# Reading a minibinder interface on a RelE/ParE family toxin

A surface that mixes hydrocarbon with charge poses a chemical problem: a binder must cover the greasy parts while compensating every polar group that it takes away from water. The site considered here, on a type II toxin-antitoxin system RelE/ParE family toxin from Acetomicrobium, was such a surface, formed from a strand, helices and adjoining loops. All structures and binding effects below were computed, and none has been tested experimentally.

Target sequence: MLIYVLIYEDVFSVYALEKDDGSCDIAELLDISYSKNKEDGNLRAAMVRRIQGLAKGNLPISNVHHSIDKDIWQISSGKYRLLYFYDAGRRIICTHYFVKEKDKTPRKEINKAQKHRDDYFKAKKENTIRFKD

Starting binder, 64 residues: QNFVRSMLLMLELDEAKTKEEREKLLDQKIEEYKKKGISLGGMSEEEFKKMFLEAIEGALEYPQ

In silico complex, binder last:
């Protein structure tokens, strides 16, 4: 059973994976109350604004928003990198975020996102996904 | 869920056009939270307002 939490909904519905302990890493990223300092709060808030733009279909391709490998997409906010892919029904499925160390996204993060995508579609085919709204 | 409330507040602040509007919105939200018994997460009202105002004002410097 995979559980996806609704993050934000407009033209597209943005979802993120809920972990077994009920927490959601993407939701924590987007919550400025987790900010360590003023700059961190700014980066989290910028990501919130970009998620909204993405859900509205209004986030353009740019240095901070583009495909990184086939159907895996990346949104950046300073050190933060959020990876996602599209599904049918206007769903945007966030896989995870990470803190960058280099300009290019490490292969291991791309591989992790691809595995999440594969697990997602397998669970969808087996009808073992719950979408929480 | 706490993140939903926080994220929606950020988006309301983003839609406001002036700092004065944002400050009024935050005052209203704090009053609403007090009436509903919602915690400010251990922050004072001033700390809560400062955190949200600083976050949105800085985020506006990042183009979408």
């Amino acid at each position: 059973m995979l559980i996806y939490v609704l993050i934000y909904e407009d033209v597209f519905s943005v979802y993120a994976l809920e972990k077994d302990d009920g927490s959601c890493d993407i939701a924590e990223l987007l919550d400025i109350s987790y900010s360590k300092n003023k700059e961190d709060g700014n980066l989290r808030a910028a990501m919130v604004r970009r998620i909204q733009g993405l859900a509205k279909g209004n986030l353009p391709i740019s240095n901070v928003h583009h495909s990184i490998d086939k159907d895996i997409w990346q949104i950046s906010s300073g050190k933060y990198r959020l990876l996602y892919f599209y599904d049918a029904g206007r769903r945007i499925i966030c896989t995870h975020y990470f803190v960058k160390e280099k300009d290019k996204t490490p292969r291991k993060e791309i591989n992790k996102a691809q595995k999440h995508r594969d697990d997602y579609f397998k669970a969808k085919k087996e009808n073992t996904i719950r979408f929480k709204d | 869920q706490n993140f939903v409330r926080s994220m929606l507040l950020m988006l309301e602040l983003d839609e406001a056009k002036t700092k004065e509007e944002r400050e009024k919105l935050l005052d209203q939200k704090i009053e609403e939270y007090k009436k509903k018994g919602i915690s400010l997460g251990g922050m004072s009202e001033e700390e809560f307002k400062k955190m949200f105002l600083e976050a949105i004002e800085g985020a506006l410097e990042y183009p979408q």

The binder met the target with its first helix, its third helix and its C-terminal tail. Each candidate was built from the incumbent, the best design up to that point, and compared with it.

## F3->W

The F3->W candidate was predicted to be strongly beneficial. In the first helix, phenylalanine had rested against target V5, I7, A27 and D31, and tryptophan kept the same neighbors. Its larger ring probably covered this mostly nonpolar patch more fully. Binder Q64 also gained contact with target R49. The candidate became the incumbent.

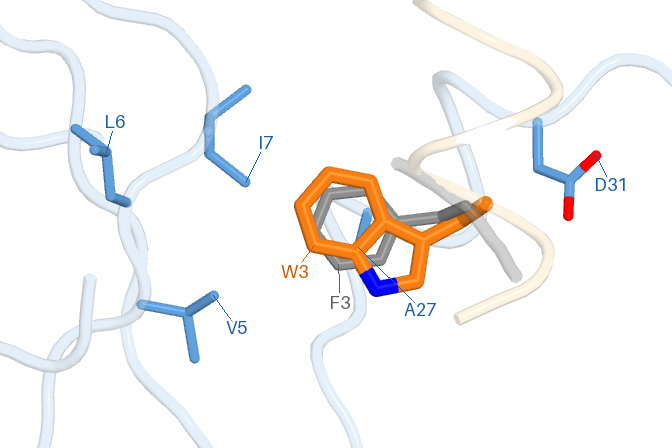
F3->W beside target V5, L6, I7, A27 and D31, with the old side chain gray, the new one orange and target residues blue. Each close-up shows one of several predicted models, with close polar atoms joined by dashes; the text follows the consensus of the predictions, so the two can differ.

## N2->S

With N2->S adopted, the target was expected to be held more tightly. Asparagine had only grazed target D31, whereas serine hydrogen-bonded to D31 and S33, perhaps because a shorter side chain fitted better. Nearby, the backbone of binder W3 bonded to D31, and binder S6 switched from D31 to the backbone of target I32. S2 was carried forward.

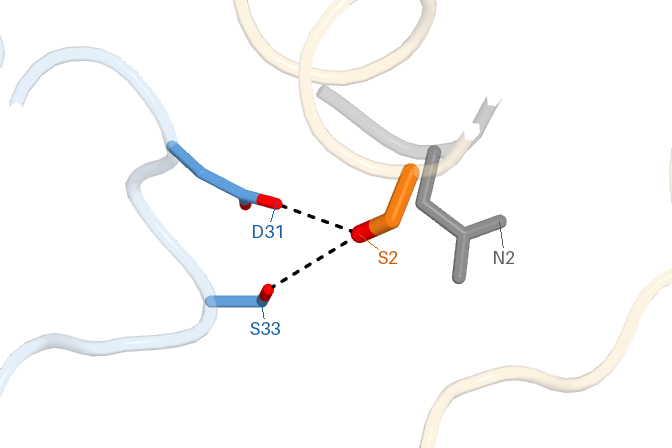
N2->S with target D31 and S33.

## F52->M and A59->K

When introduced together, F52->M and A59->K severely impaired predicted binding. These third-helix positions had faced target I32 and A45/A46, respectively. The binder now adopted a different pose, with M52 against target W73 and K59 against target Y86. A long, charged lysine may have been hard to accommodate where alanine had sat, but the mutations were not separated here. Both were discarded.

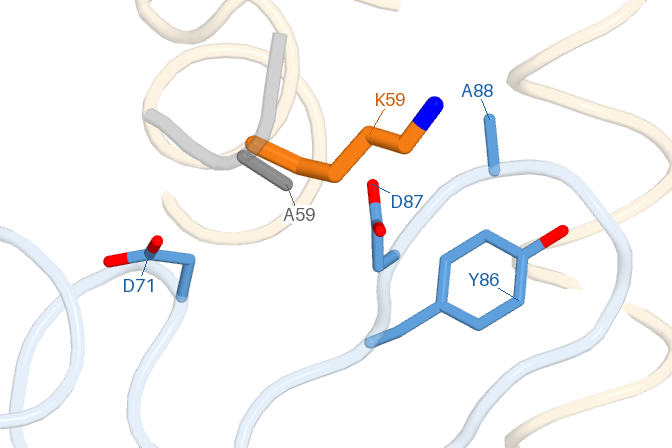
A59->K near target D71, Y86, D87 and A88, with the old binder superimposed on the new pose.

## V4->R

As long as V4->R was included, the binder was predicted to outbind the incumbent. Valine had made no persistent contact, but arginine reached from the first helix to hydrogen-bond with the backbone of target L6. A strand's exposed carbonyl is a natural partner for such a long donor. Binder L8 and M10 gained contact with target Y8 and V48, respectively, and binder S6 regained D31, although the bonds from S2 and the W3 backbone disappeared. R4 joined the incumbent.

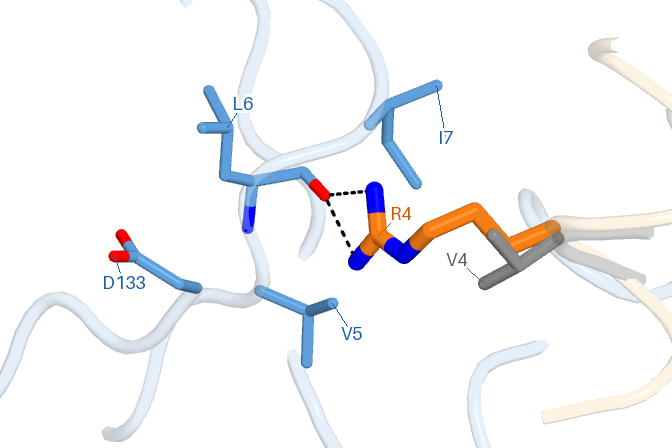
V4->R with target V5, L6, I7 and D133.

## D14->E and A55->V

D14->E with A55->V greatly weakened computed binding. Binder position 14 kept its salt bridge to target R49, and valine at 55 touched target G41 as well as alanine's neighbor, I32. However, binder A59 lost target A45 and A46, and binder M10 lost V48. The branched valine may have propped the third helix away, though either mutation could have contributed. Neither was kept.

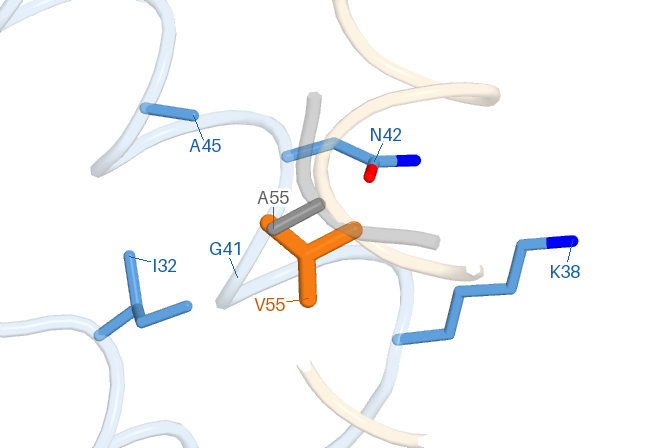
A55->V among target I32, K38, G41, N42 and A45.

## F52->M

F52->M alone was likely a major setback. Methionine still touched target I32, as phenylalanine had, but binder M10 lost its own contact with I32. A new backbone hydrogen bond from binder A59 to target R49 evidently did not compensate. The contacts gave little account of so large a penalty, but lysine at 59 was clearly not needed to produce one. F52 stayed.

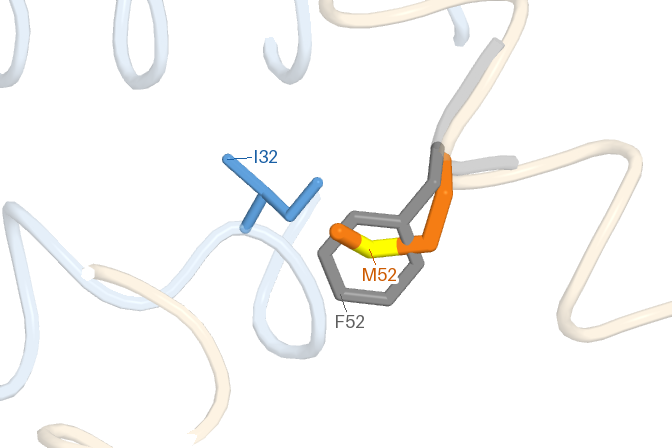
F52->M beside target I32.

## D14->E

The D14->E candidate was judged detrimental to predicted binding. Both acids formed the salt bridge with target R49, and binder A59 and L60 even gained contacts with that arginine. Glutamate's extra methylene may have made the same bridge costlier to hold in place. The loss was smaller than with A55->V present, suggesting that valine had added a penalty. D14 was retained.

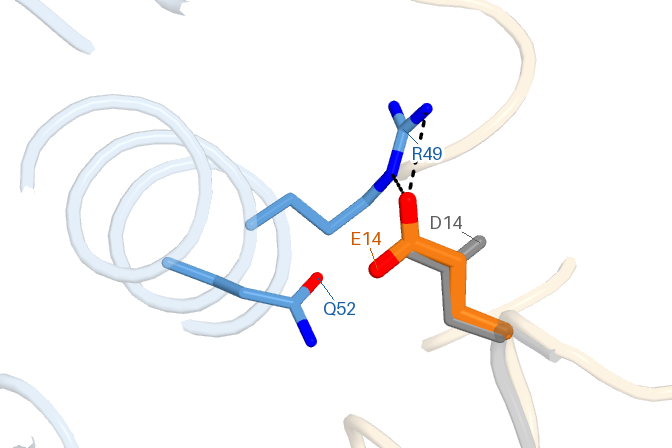
D14->E with target R49 and Q52.

## M7->E

Had M7->E been adopted, the models suggested, the target would have been held far more weakly. Methionine had reached from the first helix to target I7, Y8 and V48, while glutamate kept only Y8. Binder L8 and M10 also lost hydrophobic contacts. Placing a carboxylate among nonpolar groups probably cost more than the returning hydrogen bonds at binder S2 and W3 could repay. The mutation was rejected.

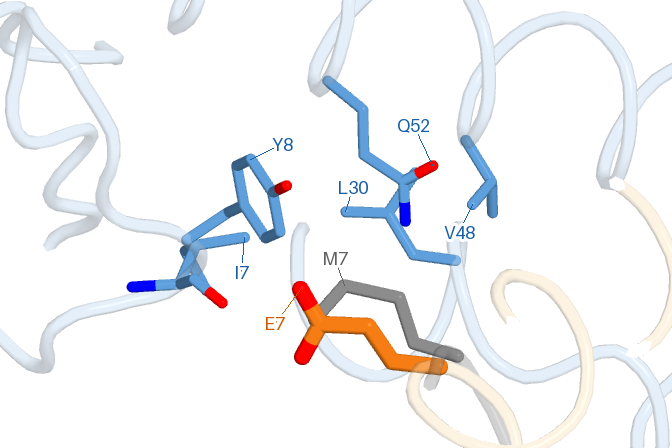
M7->E among target I7, Y8, L30, V48 and Q52.

## R4->I and M7->W

Introducing R4->I and M7->W sharply impaired modeled binding. Isoleucine gave up the hydrogen bond to the backbone of target L6. Tryptophan at 7 lost target Y8 but reached A27 and L30 and bonded to the backbone of I7, while binder W3 lost I7 and D31. The two large rings may have competed for one patch, although the missing arginine could also have mattered. The incumbent stood.

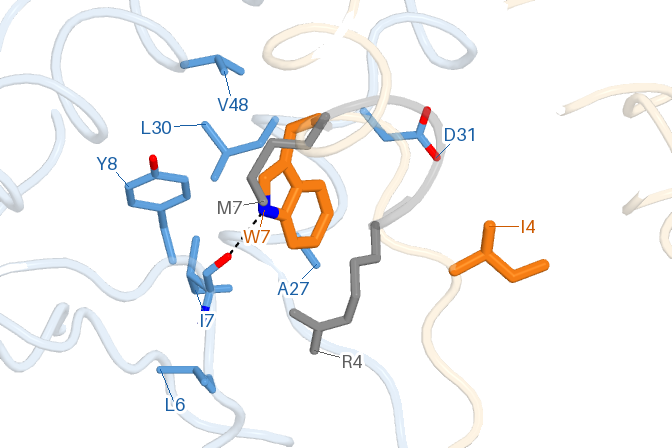
R4->I and M7->W with target L6, I7, Y8, A27, L30, D31 and V48.

## W3->F

With W3->F included, the binder was expected to underperform the incumbent. This reversal left the contacts with target V5, I7, A27 and D31 in place. Tryptophan had now prevailed in two backgrounds, supporting the inference that how fully a ring covered these residues mattered. W3 remained.

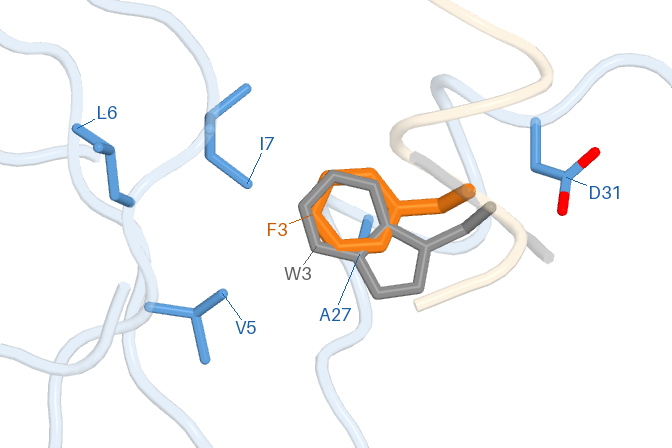
W3->F beside target V5, L6, I7, A27 and D31.

## E54->D

E54->D had essentially no effect on predicted binding. Either acid lay against target K38 from the third helix, without a defined salt bridge. Such a loose pairing probably placed little demand on side-chain length, unlike the bridge at binder position 14. The incumbent kept E54.

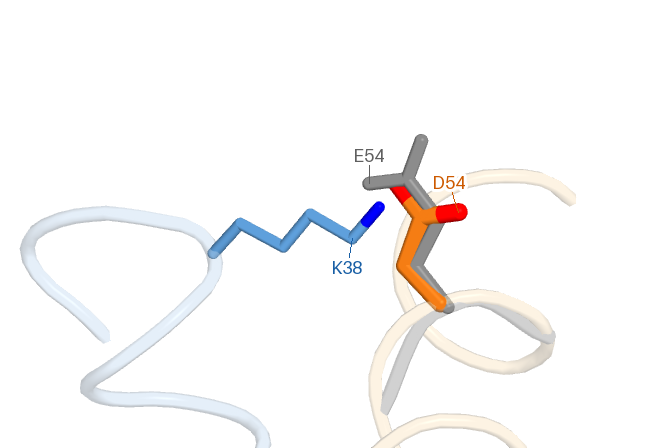
E54->D beside target K38.

## S6->D and A55->L

S6->D with A55->L was likely a large step backward. Binder S6 had hydrogen-bonded to target D31, whereas aspartate set one negative charge beside another. Leucine at 55 added contact with target G41, but binder M10 and M51 lost target I32, and M51 also lost S33. Repulsion and crowding were both plausible causes, and their shares could not be assigned. Both mutations were dropped.

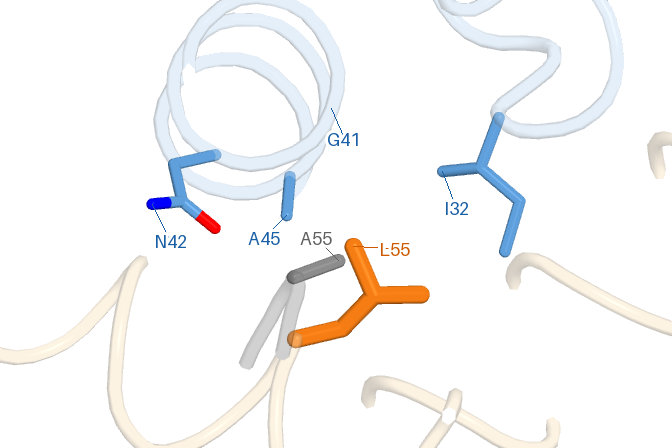
A55->L among target I32, G41, N42 and A45.

## W3->Y and A59->I

The candidate carrying W3->Y and A59->I was predicted to be highly detrimental. Tyrosine kept target A27 and D31 but lost the hydrophobic V5 and I7. Isoleucine at 59 traded target A45 for R49, while binder A55 lost I32 and binder Y62 lost L43 and A46. Poorer coverage of the strand and excess bulk under the third helix may both have hurt. Neither mutation was adopted.

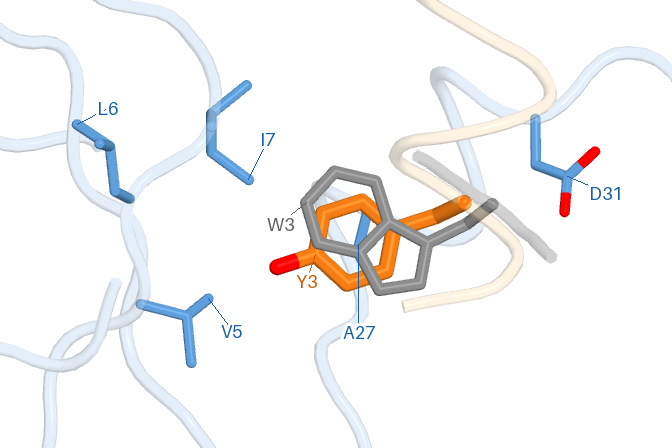
W3->Y beside target V5, L6, I7, A27 and D31.

## F52->P

With F52->P in place, the target was expected to be held much more weakly. Proline lost the contact with target I32, and binder Y62 came away from target L43 and A46. Because proline lacks the amide hydrogen that a helix needs, distortion of the third helix was a plausible cause. The incumbent was unchanged.

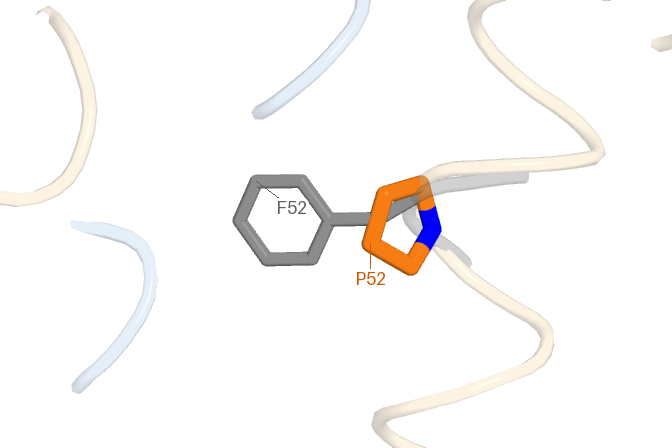
F52->P, with the old binder superimposed on the new pose and no target residue near enough to draw.

## F52->N and Y62->I

When introduced into the binder, F52->N and Y62->I improved predicted binding. Asparagine only brushed target I32. In the tail, tyrosine had touched target N42, L43 and A46, and isoleucine kept just N42. Binder Q64 gained a hydrogen bond to the backbone of target R49, while binder M10 lost V48. These mostly diminished contacts did not explain the gain, and neither mutation could be credited alone. Still, an aromatic ring at 52 was evidently dispensable in this combination, which became the incumbent.

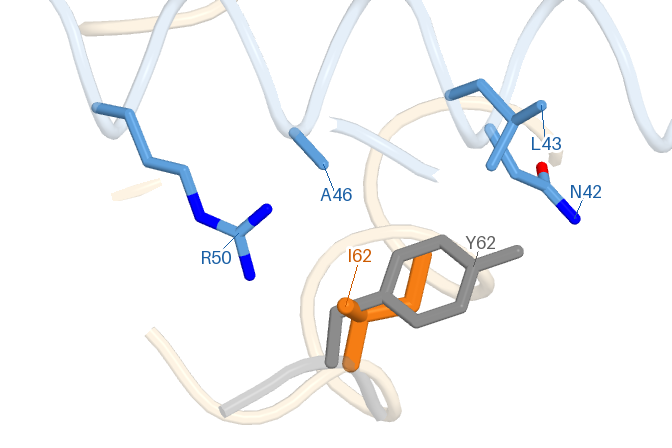
Y62->I with target N42, L43, A46 and R50.

## M51->K

With M51->K included, the binder was predicted to track the incumbent closely. Lysine preserved the third helix's contacts with target I32 and S33 and added a hydrogen bond to the S33 backbone. Its hydrocarbon stem probably stood in for methionine, while the new bond may only have replaced one to water. M51 was kept.

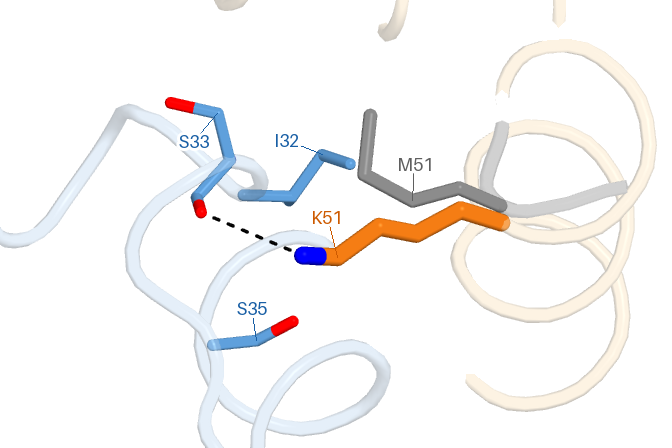
M51->K with target I32, S33 and S35.

## L60->A

L60->A weakened computed binding. Both residues, late in the third helix, made only glancing contact with target R49. Yet binder Q64 lost its contact and backbone hydrogen bond with R49, even as binder A55 and A59 gained contacts. Leucine may have helped indirectly, by positioning the tail. L60 stayed.

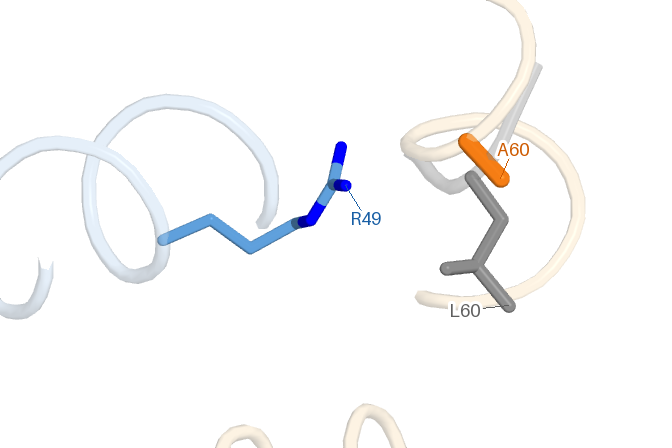
L60->A beside target R49.

## The final design

The best design carried N2->S, F3->W, V4->R, F52->N and Y62->I. It was predicted to bind far better than the starting binder, and its interface was modeled with confidence.

Final sequence: QSWRRSMLLMLELDEAKTKEEREKLLDQKIEEYKKKGISLGGMSEEEFKKMNLEAIEGALEIPQ

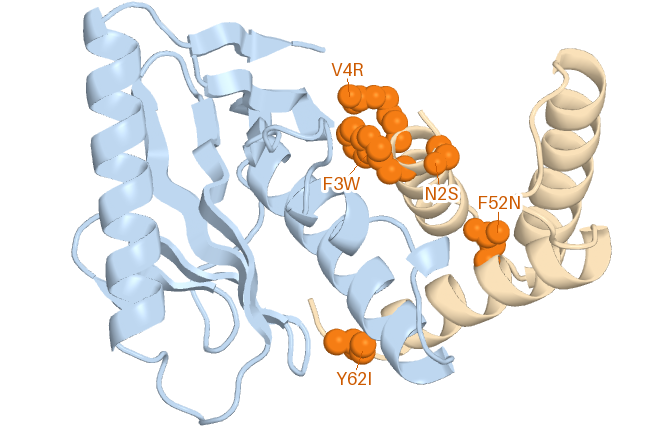
The final complex, with the target pale blue, the binder pale orange and side chains that differ from the start as orange spheres.

## What this target wants from a binder

The predictions favored a hydrophobic face on the binder's first helix: tryptophan at 3 over target V5, I7 and A27, and flexible, nonpolar methionine at 7 against I7, Y8 and V48. Binder L8, M10 and L11 completed that face, though they were never varied. Around it, the models preferred serine at 2, arginine at 4 for the target L6 backbone, and aspartate at 14 for target R49. Serine at 6 supplied a neutral donor to target D31.

On the third helix, the predictions favored alanine at 55 and 59, although larger residues were tried only alongside other mutations. Leucine was preferred at 60, near the tail that bonded to target R49 and R50. Positions 51 and 54 tolerated the substitutions tried, and N52 and I62 were supported only as a pair.

The models argued against an acid at 7, a longer acid at 14, and methionine or proline at 52. With less certainty, they also disfavored an acid facing target D31 and a second large ring crowding binder W3.